Mutational analysis of a minibinder against a Bacillales XRE family transcriptional regulator

The target was an XRE family transcriptional regulator from Bacillales.

Target sequence: MENIVKYLRKSRDVDLTQEELATAIGVSRHTIISIENGGNTTGEVMLKIANFFNKDPREIFFIESVAQKEQAGANSS

Starting binder sequence: SLLDGLSPGERERAERELARIRREFVRNVKTIIEGRIERILRIARENGKSTEEAKRAREVLLEKAENPKNFIAVFRQLQSMLRAVQ

Predicted starting complex, target first:
């Protein structure tokens, strides 16, 4: 499942380690690594991640071609 | 769903569970904040910088973290403080 979790975690404003994000969400560090590499996760974990970053889960996790649509839109500013 | 006609007992149990989950979330984030502050204090001492800002900020940041909407602002401030002592 495509996502921007690594980007959000490493942002200048937050700069969390994988272990820190895992602690915040209440999962293992391995679970965070798997998610950042595109692995599947539960709806509960997706919602916890979204709540931590104060975002809609659909802004973070993509089922398919959504990331391609957003990239195409970025060229129209 | 609350709209499914939960009994008063079922509603109360669901509300307790949601409150417990929120408390766990806040507690987990506070643990990270504590670790970040301890790191800032250590680096400040190693670099001969004042530790007073981090000491004063501790209680303020932990209080802000009672509301999850403040998590990002808290981490932004922690990052700024870290840069100041490096």

All structures were modelled, and every effect on binding is a prediction drawn from them rather than a measurement.

Variant 1. R39Y, applied to the starting binder, yielded a looser predicted binder of the target. Arg39, in helix 1 of the binder, had formed a salt bridge with target Glu20. The variant could not be placed on the target with confidence, so the contacts of Tyr39 were unknown, but a neutral ring cannot supply the charge pairing, and its loss probably contributed. The starting design remained the baseline.

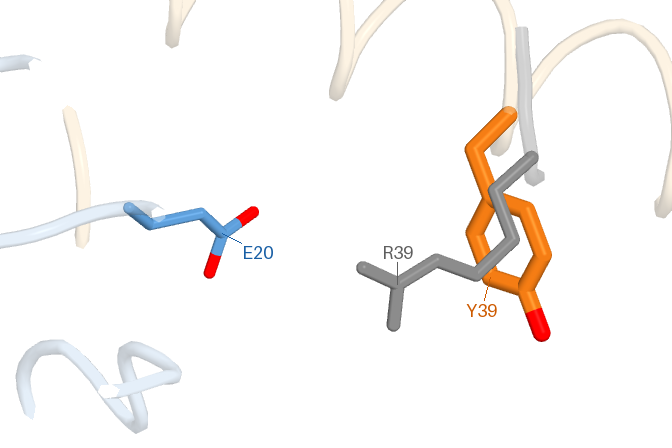
R39Y beside target Glu20, with the old side chain in gray, the new one in orange and target residues in blue. In every panel, a dashed line is a polar contact in that particular model; a bond that most other predictions lack is treated as absent in the text.

Variant 2. Applied to the baseline, R36A was predicted to be strongly detrimental to binding. From helix 1, binder Arg36 had hydrogen-bonded to the backbone of target loop residues Val14 and Asp15 while forming a salt bridge with target Glu20. The methyl group of alanine can do neither, and no reliable bound arrangement emerged. Arginine appeared to anchor this part of the interface, and it was retained.

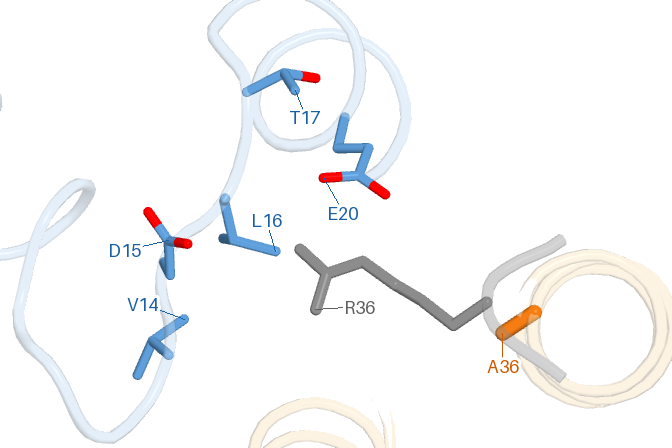
R36A laid onto the baseline pose, with target Val14, Asp15, Leu16, Thr17 and Glu20.

Variant 3. For R76H, predicted binding was down. Arg76, in binder helix 3, had engaged target Asp13 through packing, a salt bridge and a hydrogen bond between the two backbones. The modelled complex of the variant was uncertain. Histidine is shorter and mostly uncharged at neutral pH, which probably made it a poorer partner for the aspartate. The mutation was dropped.

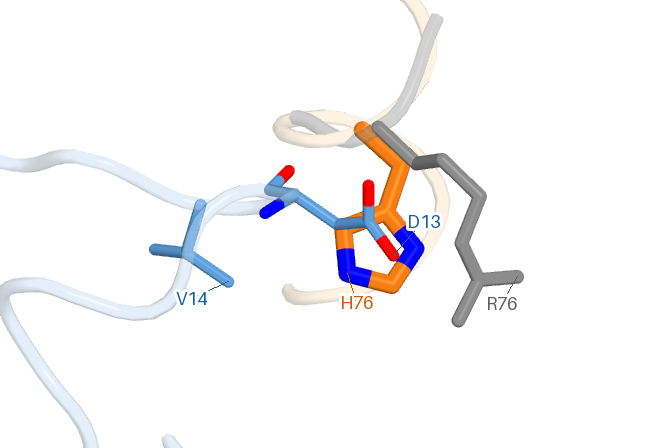
R76H near target Asp13 and Val14.

Variant 4. F75M yielded a much looser predicted binder than the baseline. The ring of Phe75, in binder helix 3, had rested against a hydrophobic patch formed by target Val14, Leu16 and Phe52. No dependable placement was obtained with Met75. With the neighbouring side chains as they stood, the interface may have relied on the broad, rigid ring to span that patch. The baseline was unchanged.

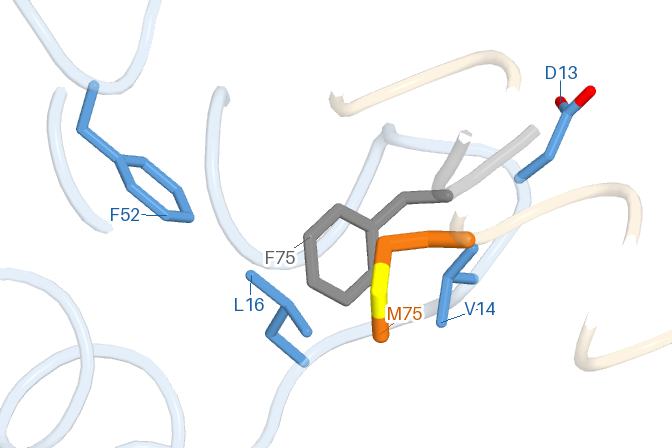
F75M with target Asp13, Val14, Leu16 and Phe52.

Variant 5. Applied to the same binder, I72T was predicted to be highly detrimental. Binder Ile72, in helix 3, had packed against target Phe53, whereas the variant had no well-defined position on the target. Threonine keeps the branched shape but is smaller and carries a hydroxyl group, so it presumably offered too little nonpolar surface to the aromatic ring. It was not carried forward.

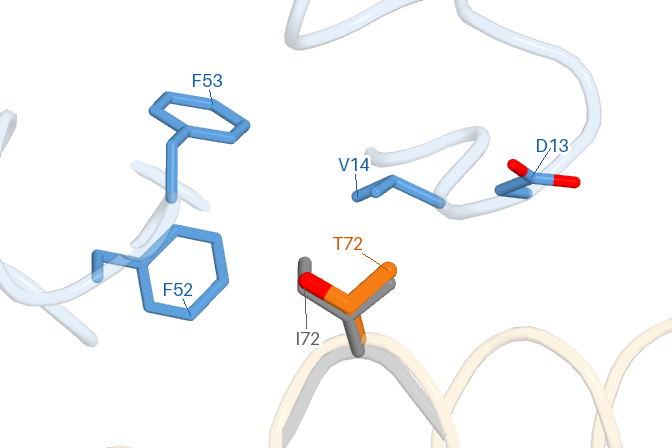
I72T with target Asp13, Val14, Phe52 and Phe53.

Variant 6. The computed call for R76Q was that binding went down. Glutamine can form hydrogen bonds but lacks the charge with which binder Arg76 had paired with target Asp13, and its own contacts could not be established. Together with the histidine variant, this suggested that polarity alone was insufficient and that the position favored a long, positive side chain. Arg76 stayed.

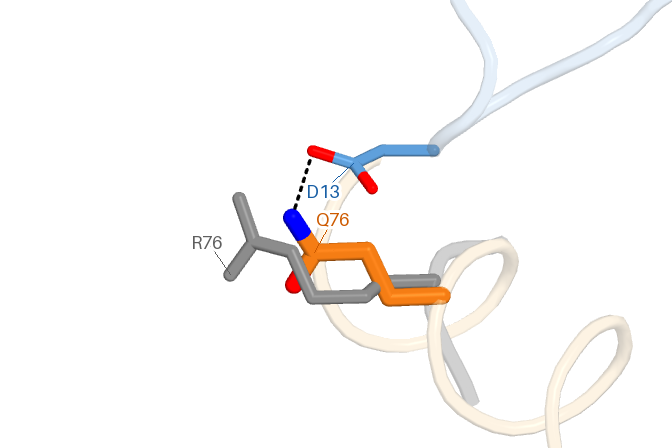
R76Q opposite target Asp13.

Variant 7. Q79K, applied to the baseline, gave a binder expected to hold the target more loosely. Gln79, in binder helix 3, had lain against target Val14, and the model did not settle where Lys79 would sit. A charge beside a nonpolar side chain may have been unfavorable, although the target loop also carries acidic residues, so the contacts gave no clear explanation. The mutation was set aside.

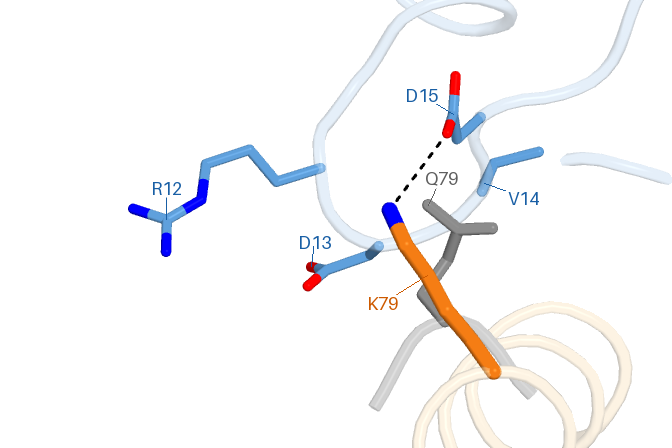
Q79K beside target Arg12, Asp13, Val14 and Asp15.

Variant 8. V29L was predicted to be very harmful to binding. Binder Val29, in helix 1, had fitted against target Ala24 and Phe52, and the variant gave no trustworthy complex. Leucine is also hydrophobic, but it is longer and branches farther from the backbone, which pointed to a limit of size or shape at this position. Valine was kept.

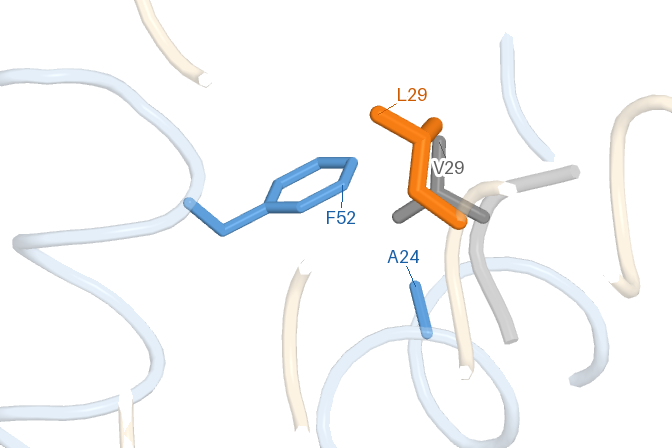
V29L with target Ala24 and Phe52.

Variant 9. For F71I, modelled binding was down. Phe71, in binder helix 3, had packed against target Phe52, while the contacts of Ile71 remained unresolved because the binding mode was uncertain. Exchanging the ring for a smaller aliphatic group, with nothing else altered, may have left the target's aromatic surface less well covered. The baseline stood.

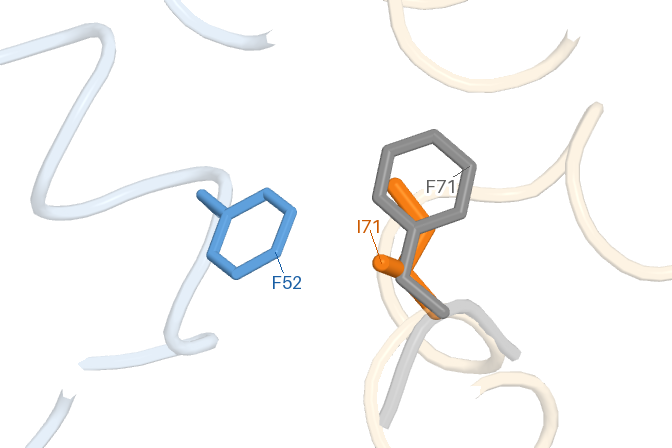
F71I next to target Phe52.

Variant 10. N28F yielded a far looser binder in the prediction. Binder Asn28, in helix 1, had hydrogen-bonded to the backbone of target Thr23 and touched target Ala24. The variant could not be positioned reliably. A phenyl ring cannot make that hydrogen bond and was probably too bulky for so close an approach to the target helix. Asn28 was retained.

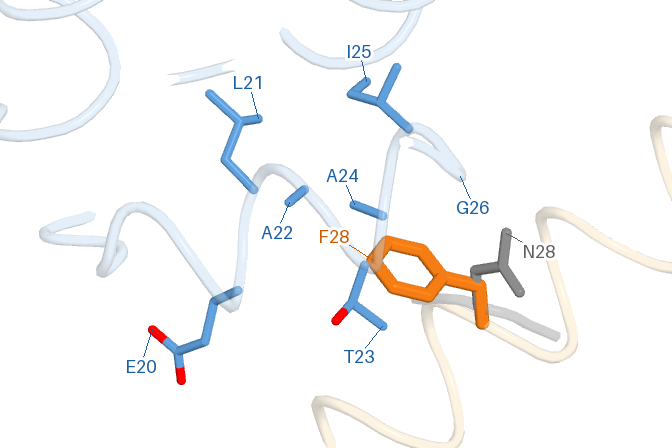
N28F laid onto the baseline pose, with the target segment from Glu20 to Gly26.

Variant 11. Applied together, R22L/F71I/I72M were predicted to be strongly beneficial for binding. In binder helix 1, Arg22 had made no consistent contact with the target, and Leu22 only grazed target Asn51. In helix 3, Ile71 packed against target Phe52 as the phenylalanine had, while Met72 kept the contact with target Phe53 and also reached target Val14. The longer, flexible methionine may have linked these nonpolar surfaces, but no single mutation could be credited. Because F71I alone had been unfavorable, its cost was apparently offset or removed by the accompanying changes. The triple variant became the baseline.

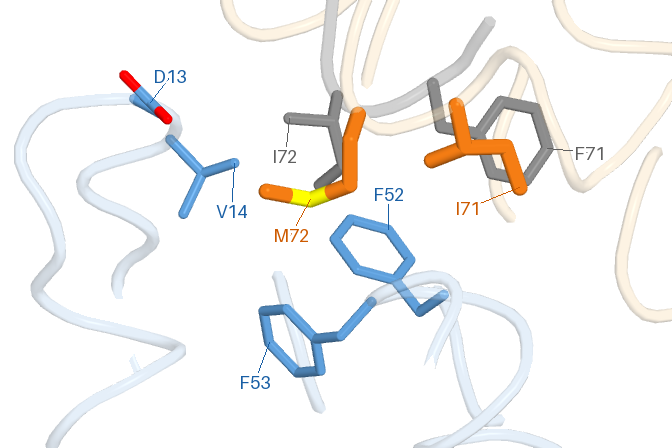
I72M and F71I with target Asp13, Val14, Phe52 and Phe53.

Variant 12. For V29F, predicted binding was sharply down from the new baseline. Binder Val29 had been in contact with target Phe52, and with a ring in its place no convincing complex was obtained. As with leucine, the likely cause was crowding, since both larger hydrophobic residues fared badly here despite the nonpolar partner. The mutation was discarded.

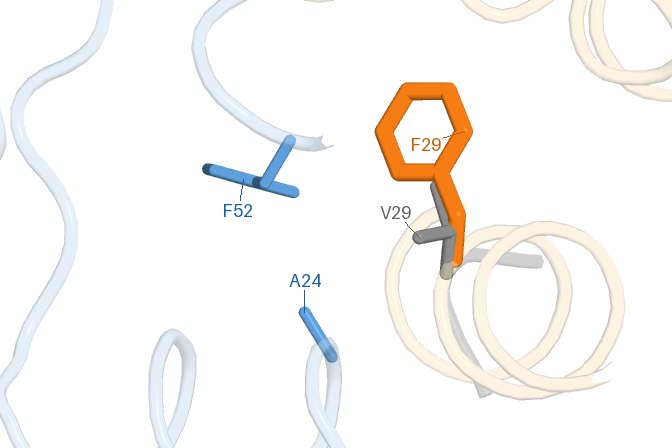
V29F with target Ala24 and Phe52.

Variant 13. F75M, applied to the triple variant, yielded a tighter predicted binder. Binder Phe75 had contacted target Val14, Leu16 and Phe52, whereas Met75 touched only Val14. Elsewhere, binder Met72 gained packing against target Phe52, binder Gln79 against target Asp13 and binder Thr31 against target Thr23, although binder Arg76 lost its backbone hydrogen bond to Asp13. The same mutation had been very damaging in the starting design. One interpretation was that Met72 could now take over the coverage of Phe52, so that removing the ring let the helices settle differently. F75M was carried forward.

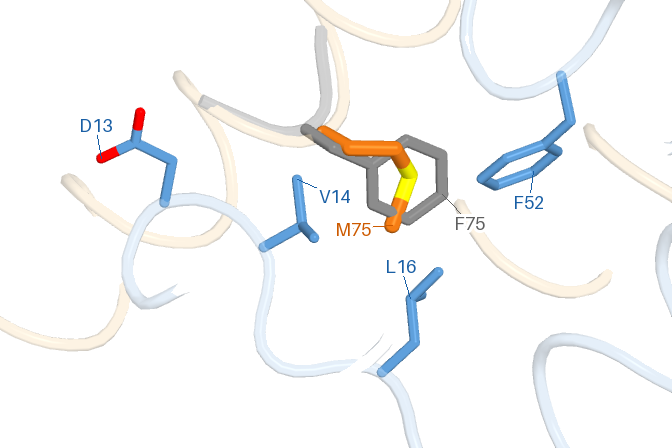
F75M among target Asp13, Val14, Leu16 and Phe52.

Variant 14. Applied to this binder, I32V was predicted to be beneficial. Binder Ile32, in helix 1, had packed against target Glu20, Thr23 and Ala24, and Val32 met the same residues, so the contacts did not explain the gain. Valine retains the branching of isoleucine with one carbon fewer and may simply have fitted more easily against the target helix. The mutation joined the baseline.

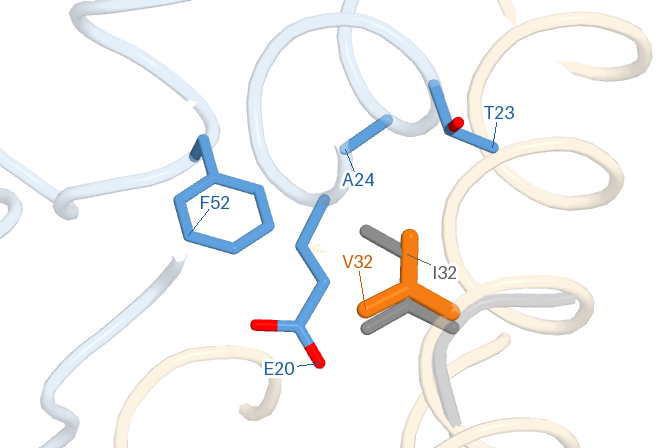
I32V with target Glu20, Thr23, Ala24 and Phe52.

Variant 15. The computed call for F25L was that binding went up. Binder Phe25, in helix 1, had lain against target Lys48, Asn51 and Phe52, and Leu25 kept the latter two. New contacts appeared around target Glu44, which formed a salt bridge with binder Arg20 and packed against binder Ile21, though it also came near the like charge of binder Glu17. The smaller side chain plausibly let this stretch of helix 1 approach the target, with gains that outweighed the repulsion. This variant became the baseline.

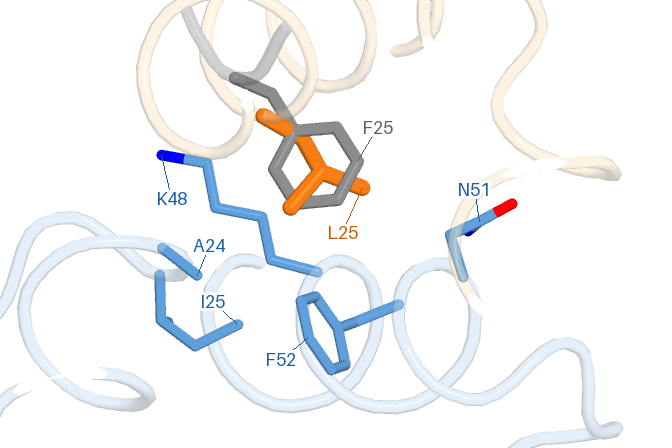
F25L with target Ala24, Ile25, Lys48, Asn51 and Phe52.

Variant 16. T31I yielded a binder predicted to be about equivalent to the baseline. Thr31, in binder helix 1, had packed against target Thr23, and Ile31 did likewise. This contact seemed neither to depend on the hydroxyl group nor to profit from extra nonpolar surface. Threonine was left in place.

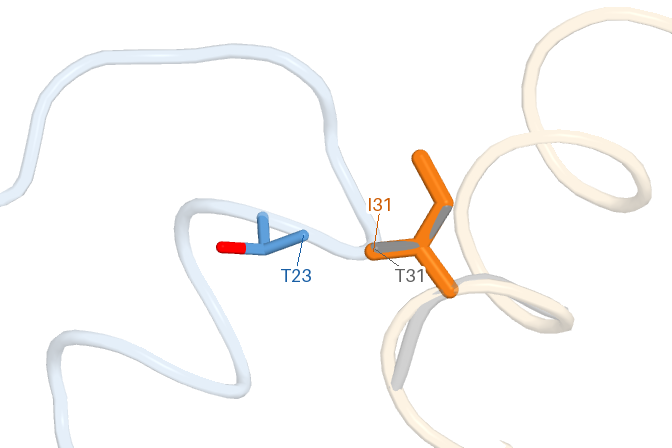
T31I beside target Thr23.

Variant 17. Applied to the baseline, L25D was predicted to be detrimental to binding. Binder Leu25 had packed against target Asn51 and Phe52, while Asp25 made a hydrogen bond to Asn51 and lost that packing. The new bond probably could not repay the lost hydrophobic contact and the cost of drawing a carboxylate partly out of water. Leu25 was retained.

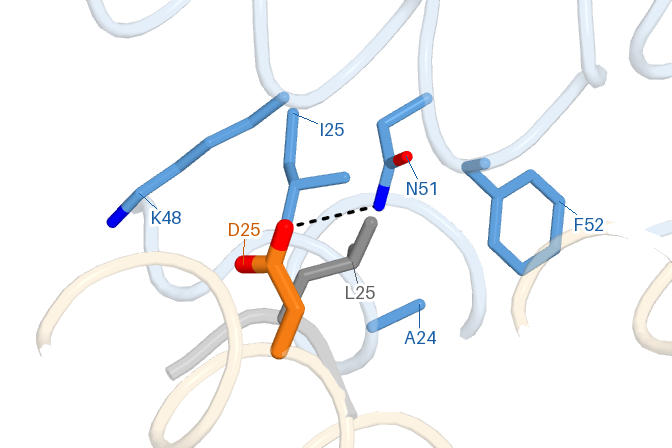
L25D with target Ala24, Ile25, Lys48, Asn51 and Phe52.

Variant 18. For R83K, predicted binding was essentially flat. Arg83, in binder helix 3, had packed against target Arg12 and hydrogen-bonded to its backbone, despite their like charges. Lys83 kept only the proximity of the two positive charges. That the other contacts could be lost without a clear penalty suggested they contributed little. The baseline was not changed.

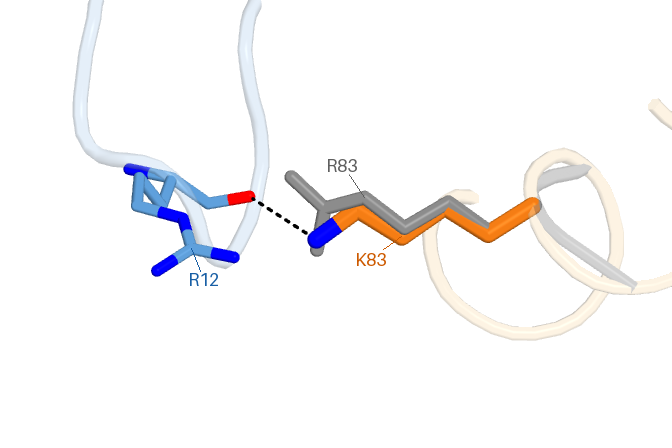
R83K near target Arg12.

The best design overall was variant 15, which carried R22L/F25L/I32V/F71I/I72M/F75M. It had a confidently modelled interface and was predicted to bind far better than the starting design.

Final binder sequence: SLLDGLSPGERERAERELARILRELVRNVKTVIEGRIERILRIARENGKSTEEAKRAREVLLEKAENPKNIMAVMRQLQSMLRAVQ

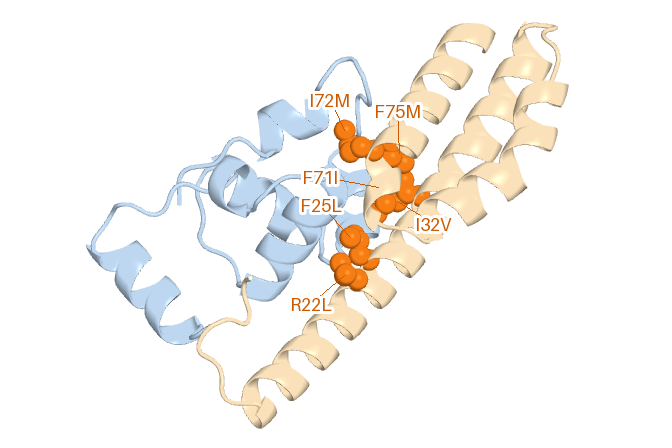
The whole final complex, with the target in pale blue, the binder in pale orange and the side chains that differ from the start as orange spheres.

Taken together, the predictions favored a binder that covered target Val14, Phe52 and Phe53 with moderately sized nonpolar side chains. Binder Leu25, Val29, Ile71 and Met72 converged on Phe52, with Met72 also reaching Val14 and Phe53, while binder Val32 lay against the target helix bearing Glu20, Thr23 and Ala24. Fit appeared to matter more than bulk, since valine was preferred at binder positions 29 and 32 and leucine at 25. The choices in helix 3 depended on context. Ile71 was favored only in a combination with Leu22 and Met72, and Met75, which had no steady target contact in the final model, only once those mutations were present.

Around this core, the predictions favored arginines facing the target's acidic residues, with binder Arg36 at target Glu20 and the neighbouring loop backbone, and binder Arg76 at target Asp13. Binder Arg39 was preferred to tyrosine in the starting design, although its salt bridge was absent from the final model. Salt bridges from binder Arg20 to target Glu44 and from binder Glu24 to target Lys48 were present but untested, and binder positions 31 and 83 each tolerated the one substitution tried. The changes to avoid, on these predictions, were replacing Arg36, Arg39 or Arg76 with neutral residues, enlarging Val29, putting a large ring in place of the small polar Asn28, placing lysine at 79, and introducing polar or charged side chains at the hydrophobic positions 25 and 72.